The binder covered a patch of helices, loops and a few strand residues on a PEP-CTERM protein-sorting domain-containing protein from Pseudomonadota, a surface that mixes nonpolar side chains with polar groups. Everything said here about binding, structures and outcomes alike, came from computational prediction rather than measurement.

Target sequence: MTNFARFLTLLLAAAPMPAEATSFLFIRHAESTANAGTAATPQEVLDPPLTALGQQQALDLAKTLATYDVRAIYTSAYQRTKLTIAPTAAALGLAPVADARTNEWYFGDVKSVADLASLNGVIGQWAAGNTGARANLPNAESLDELAARVLPALQEIIDAHRNDSGTVVIVGHGAETGFVMPYFAKNVSAGFAFANPMRNTGIIQVDLVGGQPVVTNWQGIAVAVPEPATWTMMLVGFGMVAGAARYRRRRTMARIG

The starting design was a 63-residue minibinder with no reliably predicted position on the target.

Starting sequence: MLSGESPEEQEARRQNKLFVKRFARFAELSAKIEDGTATEAERAEHAELDIENLKFMLKNIIL

Modelled complex:
Amino acid sequence: MTNFARFLTLLLAAAPMPAEATSFLFIRHAESTANAGTAATPQEVLDPPLTALGQQQALDLAKTLATYDVRAIYTSAYQRTKLTIAPTAAALGLAPVADARTNEWYFGDVKSVADLASLNGVIGQWAAGNTGARANLPNAESLDELAARVLPALQEIIDAHRNDSGTVVIVGHGAETGFVMPYFAKNVSAGFAFANPMRNTGIIQVDLVGGQPVVTNWQGIAVAVPEPATWTMMLVGFGMVAGAARYRRRRTMARIG
Amino acid sequence: MLSGESPEEQEARRQNKLFVKRFARFAELSAKIEDGTATEAERAEHAELDIENLKFMLKNIIL
């Protein structure tokens, strides 16, 4: 089977949206001492190491990722993302690229455990559409501010790999990835993201459809791929015509009655 | 490559459903507090849910 036969097969199967573009796996880091409630200091809460369970999760993740054609690895600047992917990186001979723009949501300057009460209700406000909400702590980020620093980093990764094949792994954080995803891939709502928070080593798969990022799997939940714009406009036009016809029939019947 | 849910994934989904229910009740009570119609019992329930929601978020979402 020659390269021409492969090209022809792809051409015949390539409806409006080719299926061979690079896949992107967004992964929340493995369990850290902050997740387990065993972090000893505020500094450790911000940049915690993995727990023993988190170390095992990292090893298990490497087994899962060995079944993919992983071509590149990205992390945040925090050690928990680096430690999560270190077994995979070593097994594959890949050097992860760290990017501090994908660091976790900065909820503000925390000096004591009492300051954490200031987080109450913030994520709920975001889920309700108030994406400008922030904790009452110095330097706290809103969701909009978090997205503003994360989205350029994700776009750069997409742009660097959009003409490649295989799989790109991006290890990040629960809020930074999970709650920013609706800004990045429009087929996922804020309500869906809030109802389905990322677990440690949870995976969100993003594919390119028509050159645009689309979530296709969210931690085992298959997500619908958007229809091409042509089909969407036909369905909207059909619904508008049917609705107008129904409206006219009701007005006619009401006047006679 | 992603397969069906493991037992750990099933438990996570169960905890997420519980979280969503607690959050919905918290939001309902928040509205009553804001409009001044919350009872003393409802204010106490709101405070308890606030703590539980924060614990869940710190463990499972934002760290």

## Trial 1: positions 23 and 58

The binder replacements F23→S in helix 1 and L58→G in helix 2 were computed to be roughly neutral. Both removed nonpolar bulk, but neither design docked convincingly, so contacts could not be compared. The starting design remained the current lead.

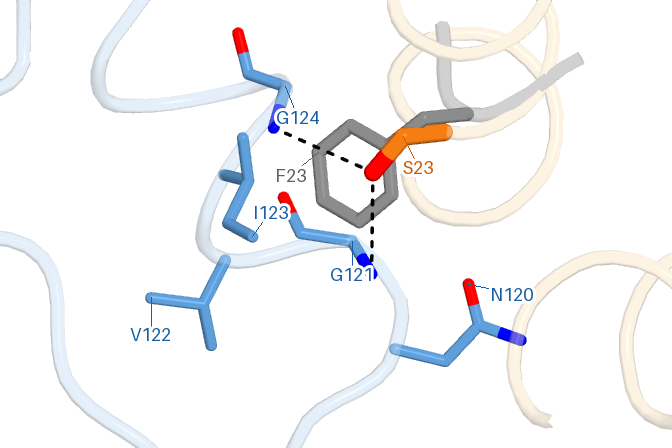
F23→S near target N120 to G124, with the old binder laid onto the new pose, the old side chain gray, the new one orange and target residues blue. Dashes in these pictures mark polar contacts in a single prediction; the description keeps to bonds found in a majority of the models.

## Trial 2: positions 60 and 62

Pairing N60→E with I62→L made little computed difference. An acid in helix 2 and a reshaped side chain in the following loop left the binder's placement uncertain, and neither was kept.

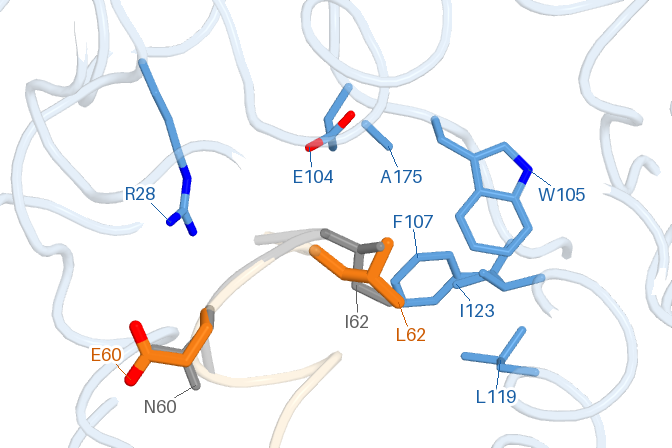
I62→L and N60→E near target R28, W105, F107, L119 and I123.

## Trial 3: positions 27 and 57

Together, A27→L and M57→H were computed to be favorable. The binder now had a defined position. L27 in helix 1 rested on target G124, while H57 in helix 2 lay against target L119, N120 and I123 and hydrogen-bonded to N120.

Glycine leaves room for a larger partner, and histidine offers both a flat packing face and polar nitrogens. Either feature may have helped, and both replacements entered the current lead.

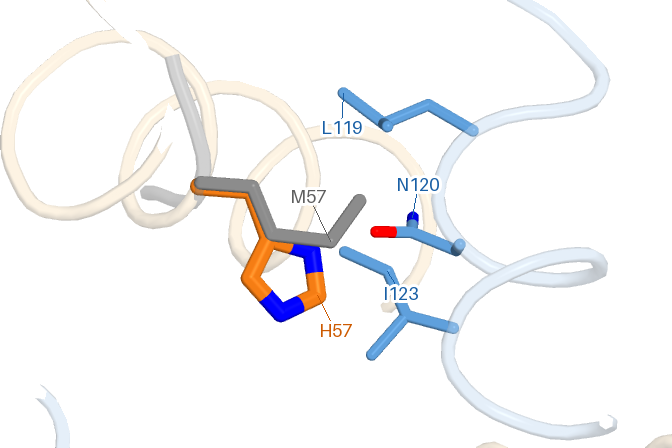
M57→H beside target L119, N120 and I123.

## Trial 4: positions 12 and 58

A12→E with L58→T was computed to be strongly unfavorable. In the current lead, A12 in helix 1 grazed target R199, and L58 covered target L116 and L119. The variant had no dependable placement. Threonine probably suited those leucines poorly, although the glutamate could also have been responsible.

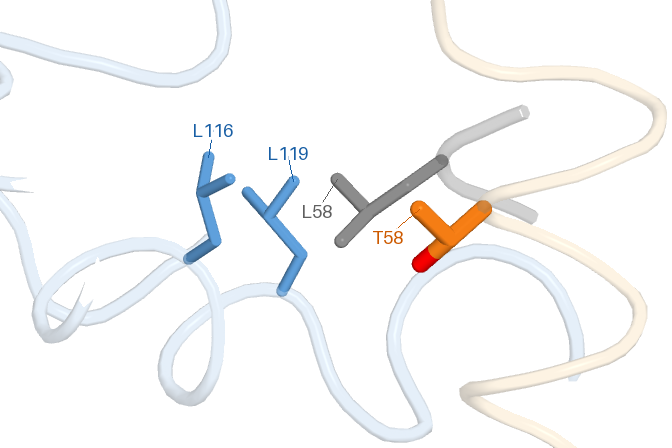
L58→T beside target L116 and L119.

## Trial 5: positions 16 and 57

For N16→F and H57→V, the computed result was highly unfavorable. N16 in helix 1 had touched target P197 and hydrogen-bonded to its backbone, while H57 had bonded to target N120. Neither new side chain can form such bonds, which may explain why the variant no longer docked reliably.

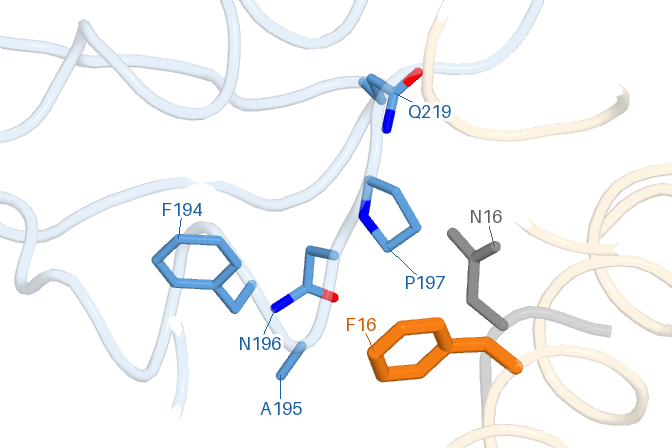
N16→F near target F194 to P197 and Q219.

## Trial 6: positions 13 and 54

The combination of R13→N and L54→K was computed to be very unfavorable. R13 in helix 1 had leaned on target I221, and L54 in helix 2 on target L116 and L119. A charge against two leucines would plausibly be costly, but the variant gave no trustworthy complex in which to check this.

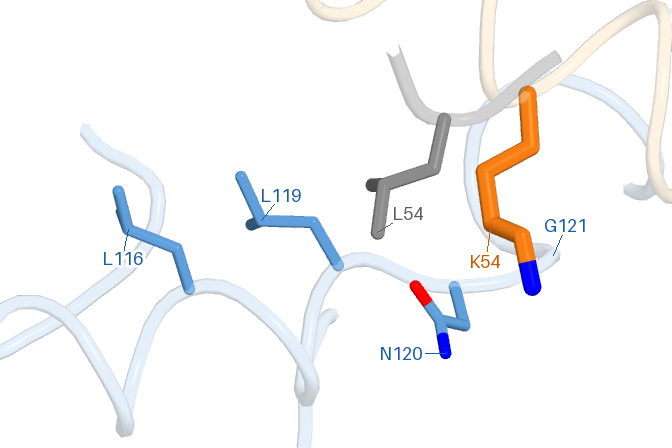
L54→K near target L116, L119, N120 and G121.

## Trial 7: positions 5 and 56

E5→D and F56→D were jointly computed to be strongly unfavorable, and the binder's position became uncertain. E5, in a loop, had contacted target G220, and F56 in helix 2 had covered target P197. Aromatic rings pack well on proline, so losing the ring seemed a likelier cause than shortening the acid.

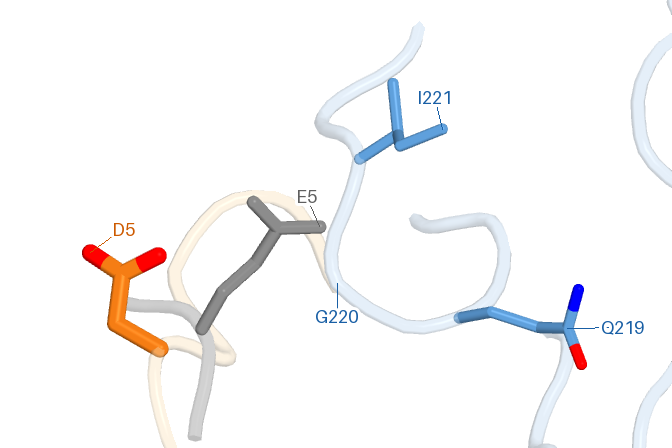
E5→D near target Q219, G220 and I221, with the variant laid onto the earlier design's pose.

## Trial 8: positions 7 and 26

Two helix 1 replacements, P7→K and F26→W, were computed to be favorable. F26 had touched target N120, and the broader tryptophan also reached target G121. Position 7 made no lasting contact in either form, though removing proline may have steadied the helix. Their contributions could not be separated, and both joined the current lead.

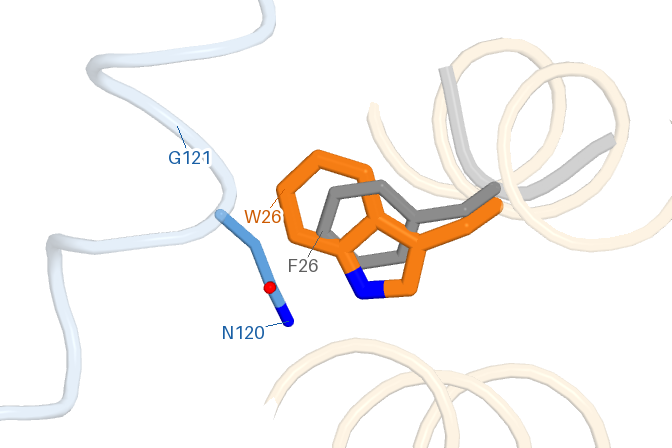
F26→W beside target N120 and G121.

## Trial 9: positions 31 and 56

Combining A31→L with F56→L was computed to be highly unfavorable. A31 in helix 1 had no persistent target partner, whereas F56 had rested on target P197. Reliable docking again vanished along with the ring, suggesting that nonpolar character alone was insufficient at 56, though L31 may have contributed.

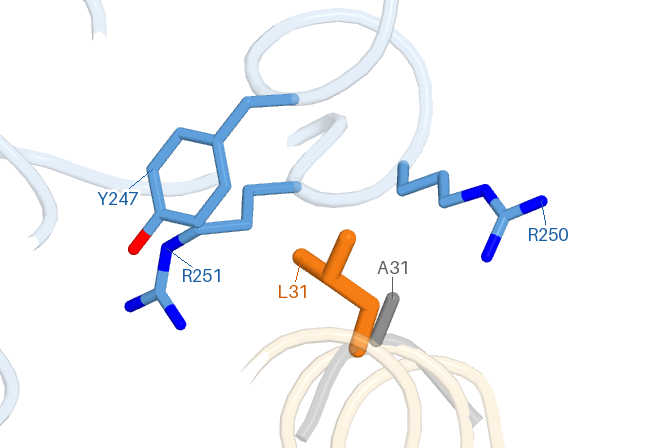
A31→L near target Y247, R250 and R251, with the variant laid onto the earlier design's pose.

## Trial 10: positions 19 and 26

With F19→R and W26→S, the computed effect was unfavorable. F19 in helix 1 had only brushed target F194. Arginine hydrogen-bonded to that residue's backbone and touched target P197, and binder K59 gained contact with target N35.

However, the small S26 lost hold of target N120 and G121, and binder N16 lost its bond to the P197 backbone. These losses apparently outweighed the gains.

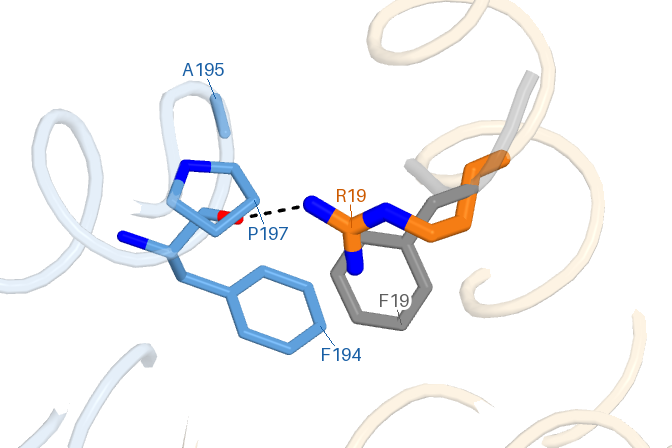
F19→R near target F194, A195 and P197.

## Trial 11: positions 19 and 53

F19→H alongside N53→V was computed to be favorable. H19 gave up the marginal contact with target F194. In helix 2, V53 settled against target N120, which N53 had scarcely reached. Closer packing there was a plausible explanation, although valine was not tested alone. The current lead took on both replacements.

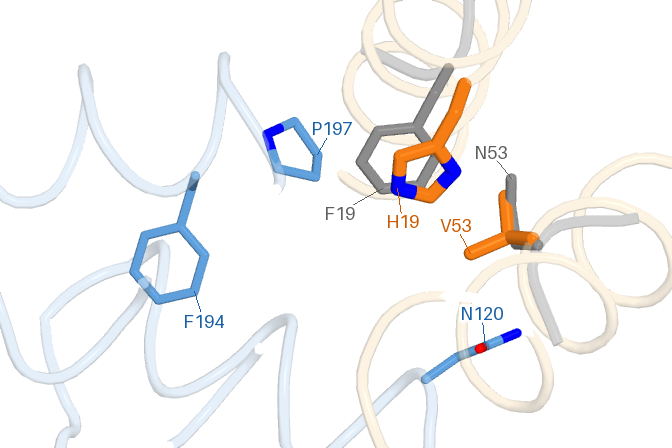
N53→V and F19→H with target N120, F194 and P197.

## Trial 12: positions 23 and 61

The pair F23→V and I61→R was computed to be very unfavorable. F23 had spanned target I123 and G124, but the shorter valine made no stable contact. Binder V20 and L27 also lost target A195 and G124, respectively.

In helix 2, R61 kept isoleucine's contacts with target F179 and P197 and the backbone bond to A175, adding contact with I123 and a bond to the F194 backbone. Binder N16 and L54 gained contacts too. Weaker packing along helix 1 may have overridden all of this, or the charge may have suited its nonpolar surroundings poorly.

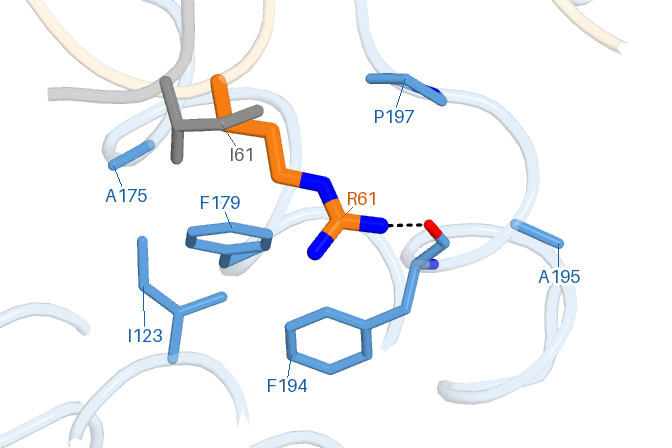
I61→R among target I123, A175, F179, F194 and P197.

## Trial 13: positions 53 and 57

Reverting V53→N while introducing H57→L was computed to be unfavorable. N53 only skimmed target N120, and L57 kept target L119 and I123 but lost both packing and the hydrogen bond to N120. Nonpolar contacts shifted elsewhere, with binder L27 leaving target G124. As in trial 5, the result suggested that position 57 benefited from a polar group.

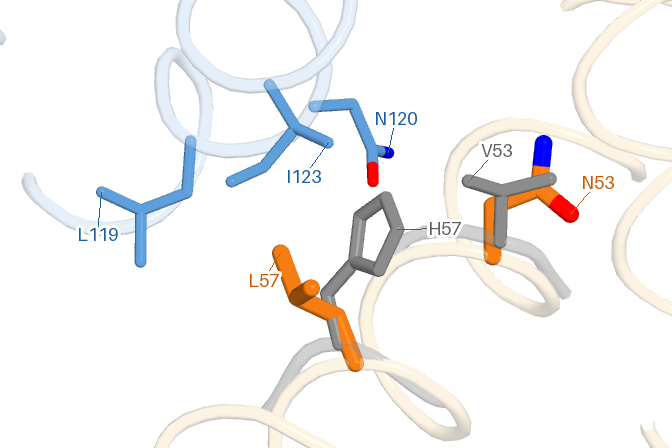
H57→L and V53→N beside target L119, N120 and I123.

## Trial 14: positions 23 and 54

F23→V, this time with L54→T, was computed to be strongly unfavorable. V23 again lost target I123 and G124. T54 hydrogen-bonded to target N120 but lacked leucine's packing against L119 and N120. Binder H57 and L58 also left target L119, and binder L63 lost its backbone bond to target N35. Shrinking side chains on both helices probably loosened the nonpolar interface.

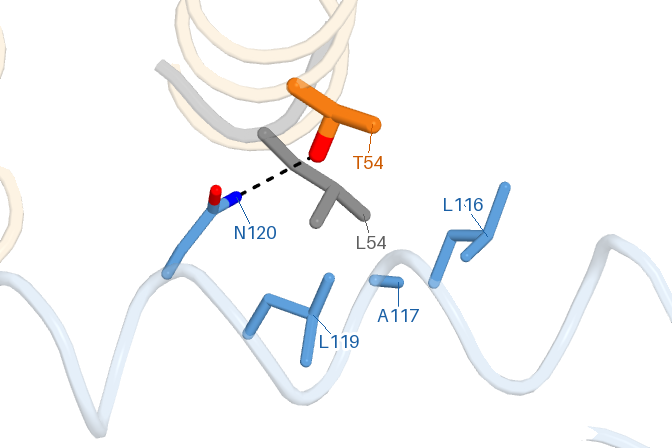
L54→T near target L116, A117, L119 and N120.

## Trial 15: positions 9 and 58

For E9→I with L58→I, the computed outcome was favorable. In helix 1, I9 lay against target R199, which glutamate had hardly touched despite its opposite charge. Arginine's hydrocarbon stem may have suited the nonpolar partner. I58 kept target L116 but released L119.

Elsewhere, binder R13 gained a hydrogen bond to the target Q219 backbone, and binder N60 gained one to target R28. Binder I61 reached target W105 while losing P197 and its backbone bond to A175. Neither replacement could be credited alone, and both were kept.

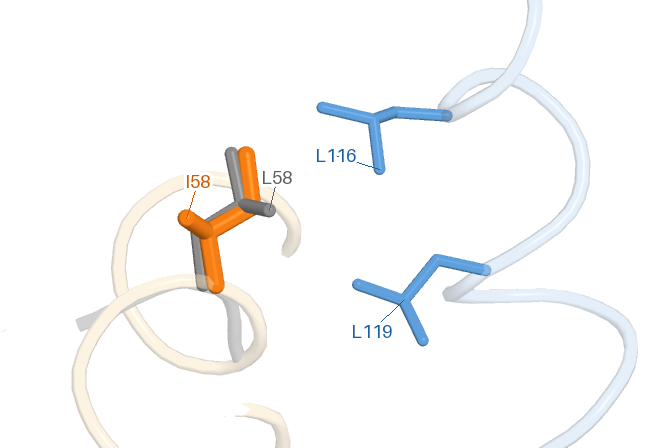
L58→I beside target L116 and L119.

## The resulting design

The design from trial 15 was the best overall, with a confidently predicted interface, and was computed to be far more favorable than the start. It carried P7→K, E9→I, F19→H, F26→W, A27→L, N53→V, M57→H and L58→I.

Final sequence: MLSGESKEIQEARRQNKLHVKRFARWLELSAKIEDGTATEAERAEHAELDIEVLKFHIKNIIL

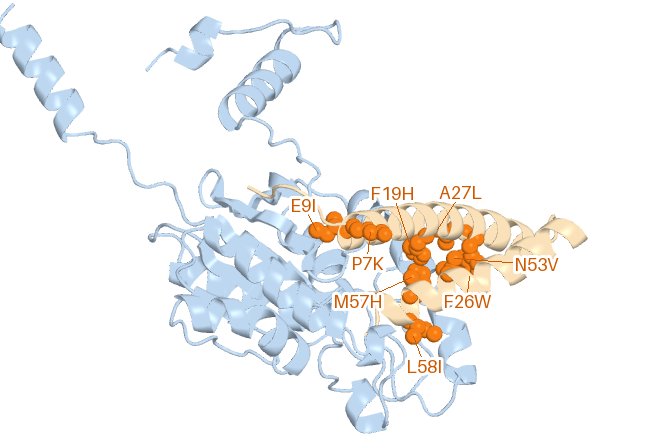
The final complex, with the target pale blue, the binder pale orange and side chains that differ from the start as orange spheres.

## What the target wants from a binder

Because replacements came in pairs, preferences at single positions remained inferences. The predictions favored broad coverage of the target stretch from L116 to G124. Binder helix 1 supplied aromatics at 23 and 26 and leucine at 27. Helix 2 supplied aliphatic side chains at 53, 54 and 58, plus a histidine at 57 that both packed and hydrogen-bonded to target N120.

Around this core, the favored design met target P197 with a ring at 56 and a hydrogen-bonding asparagine at 16. It placed a nonpolar residue at 9 against target R199, isoleucines at 61 and 62 against target W105, and a polar side chain at 60 beside target R28.

The predictions argued against shrinking binder positions 23 and 26, putting polar or charged residues at 54 and 58, removing the ring at 56, or giving up the hydrogen bonds at 16 and 57. Variants that gained hydrogen bonds while losing aromatic packing were still computed to be unfavorable.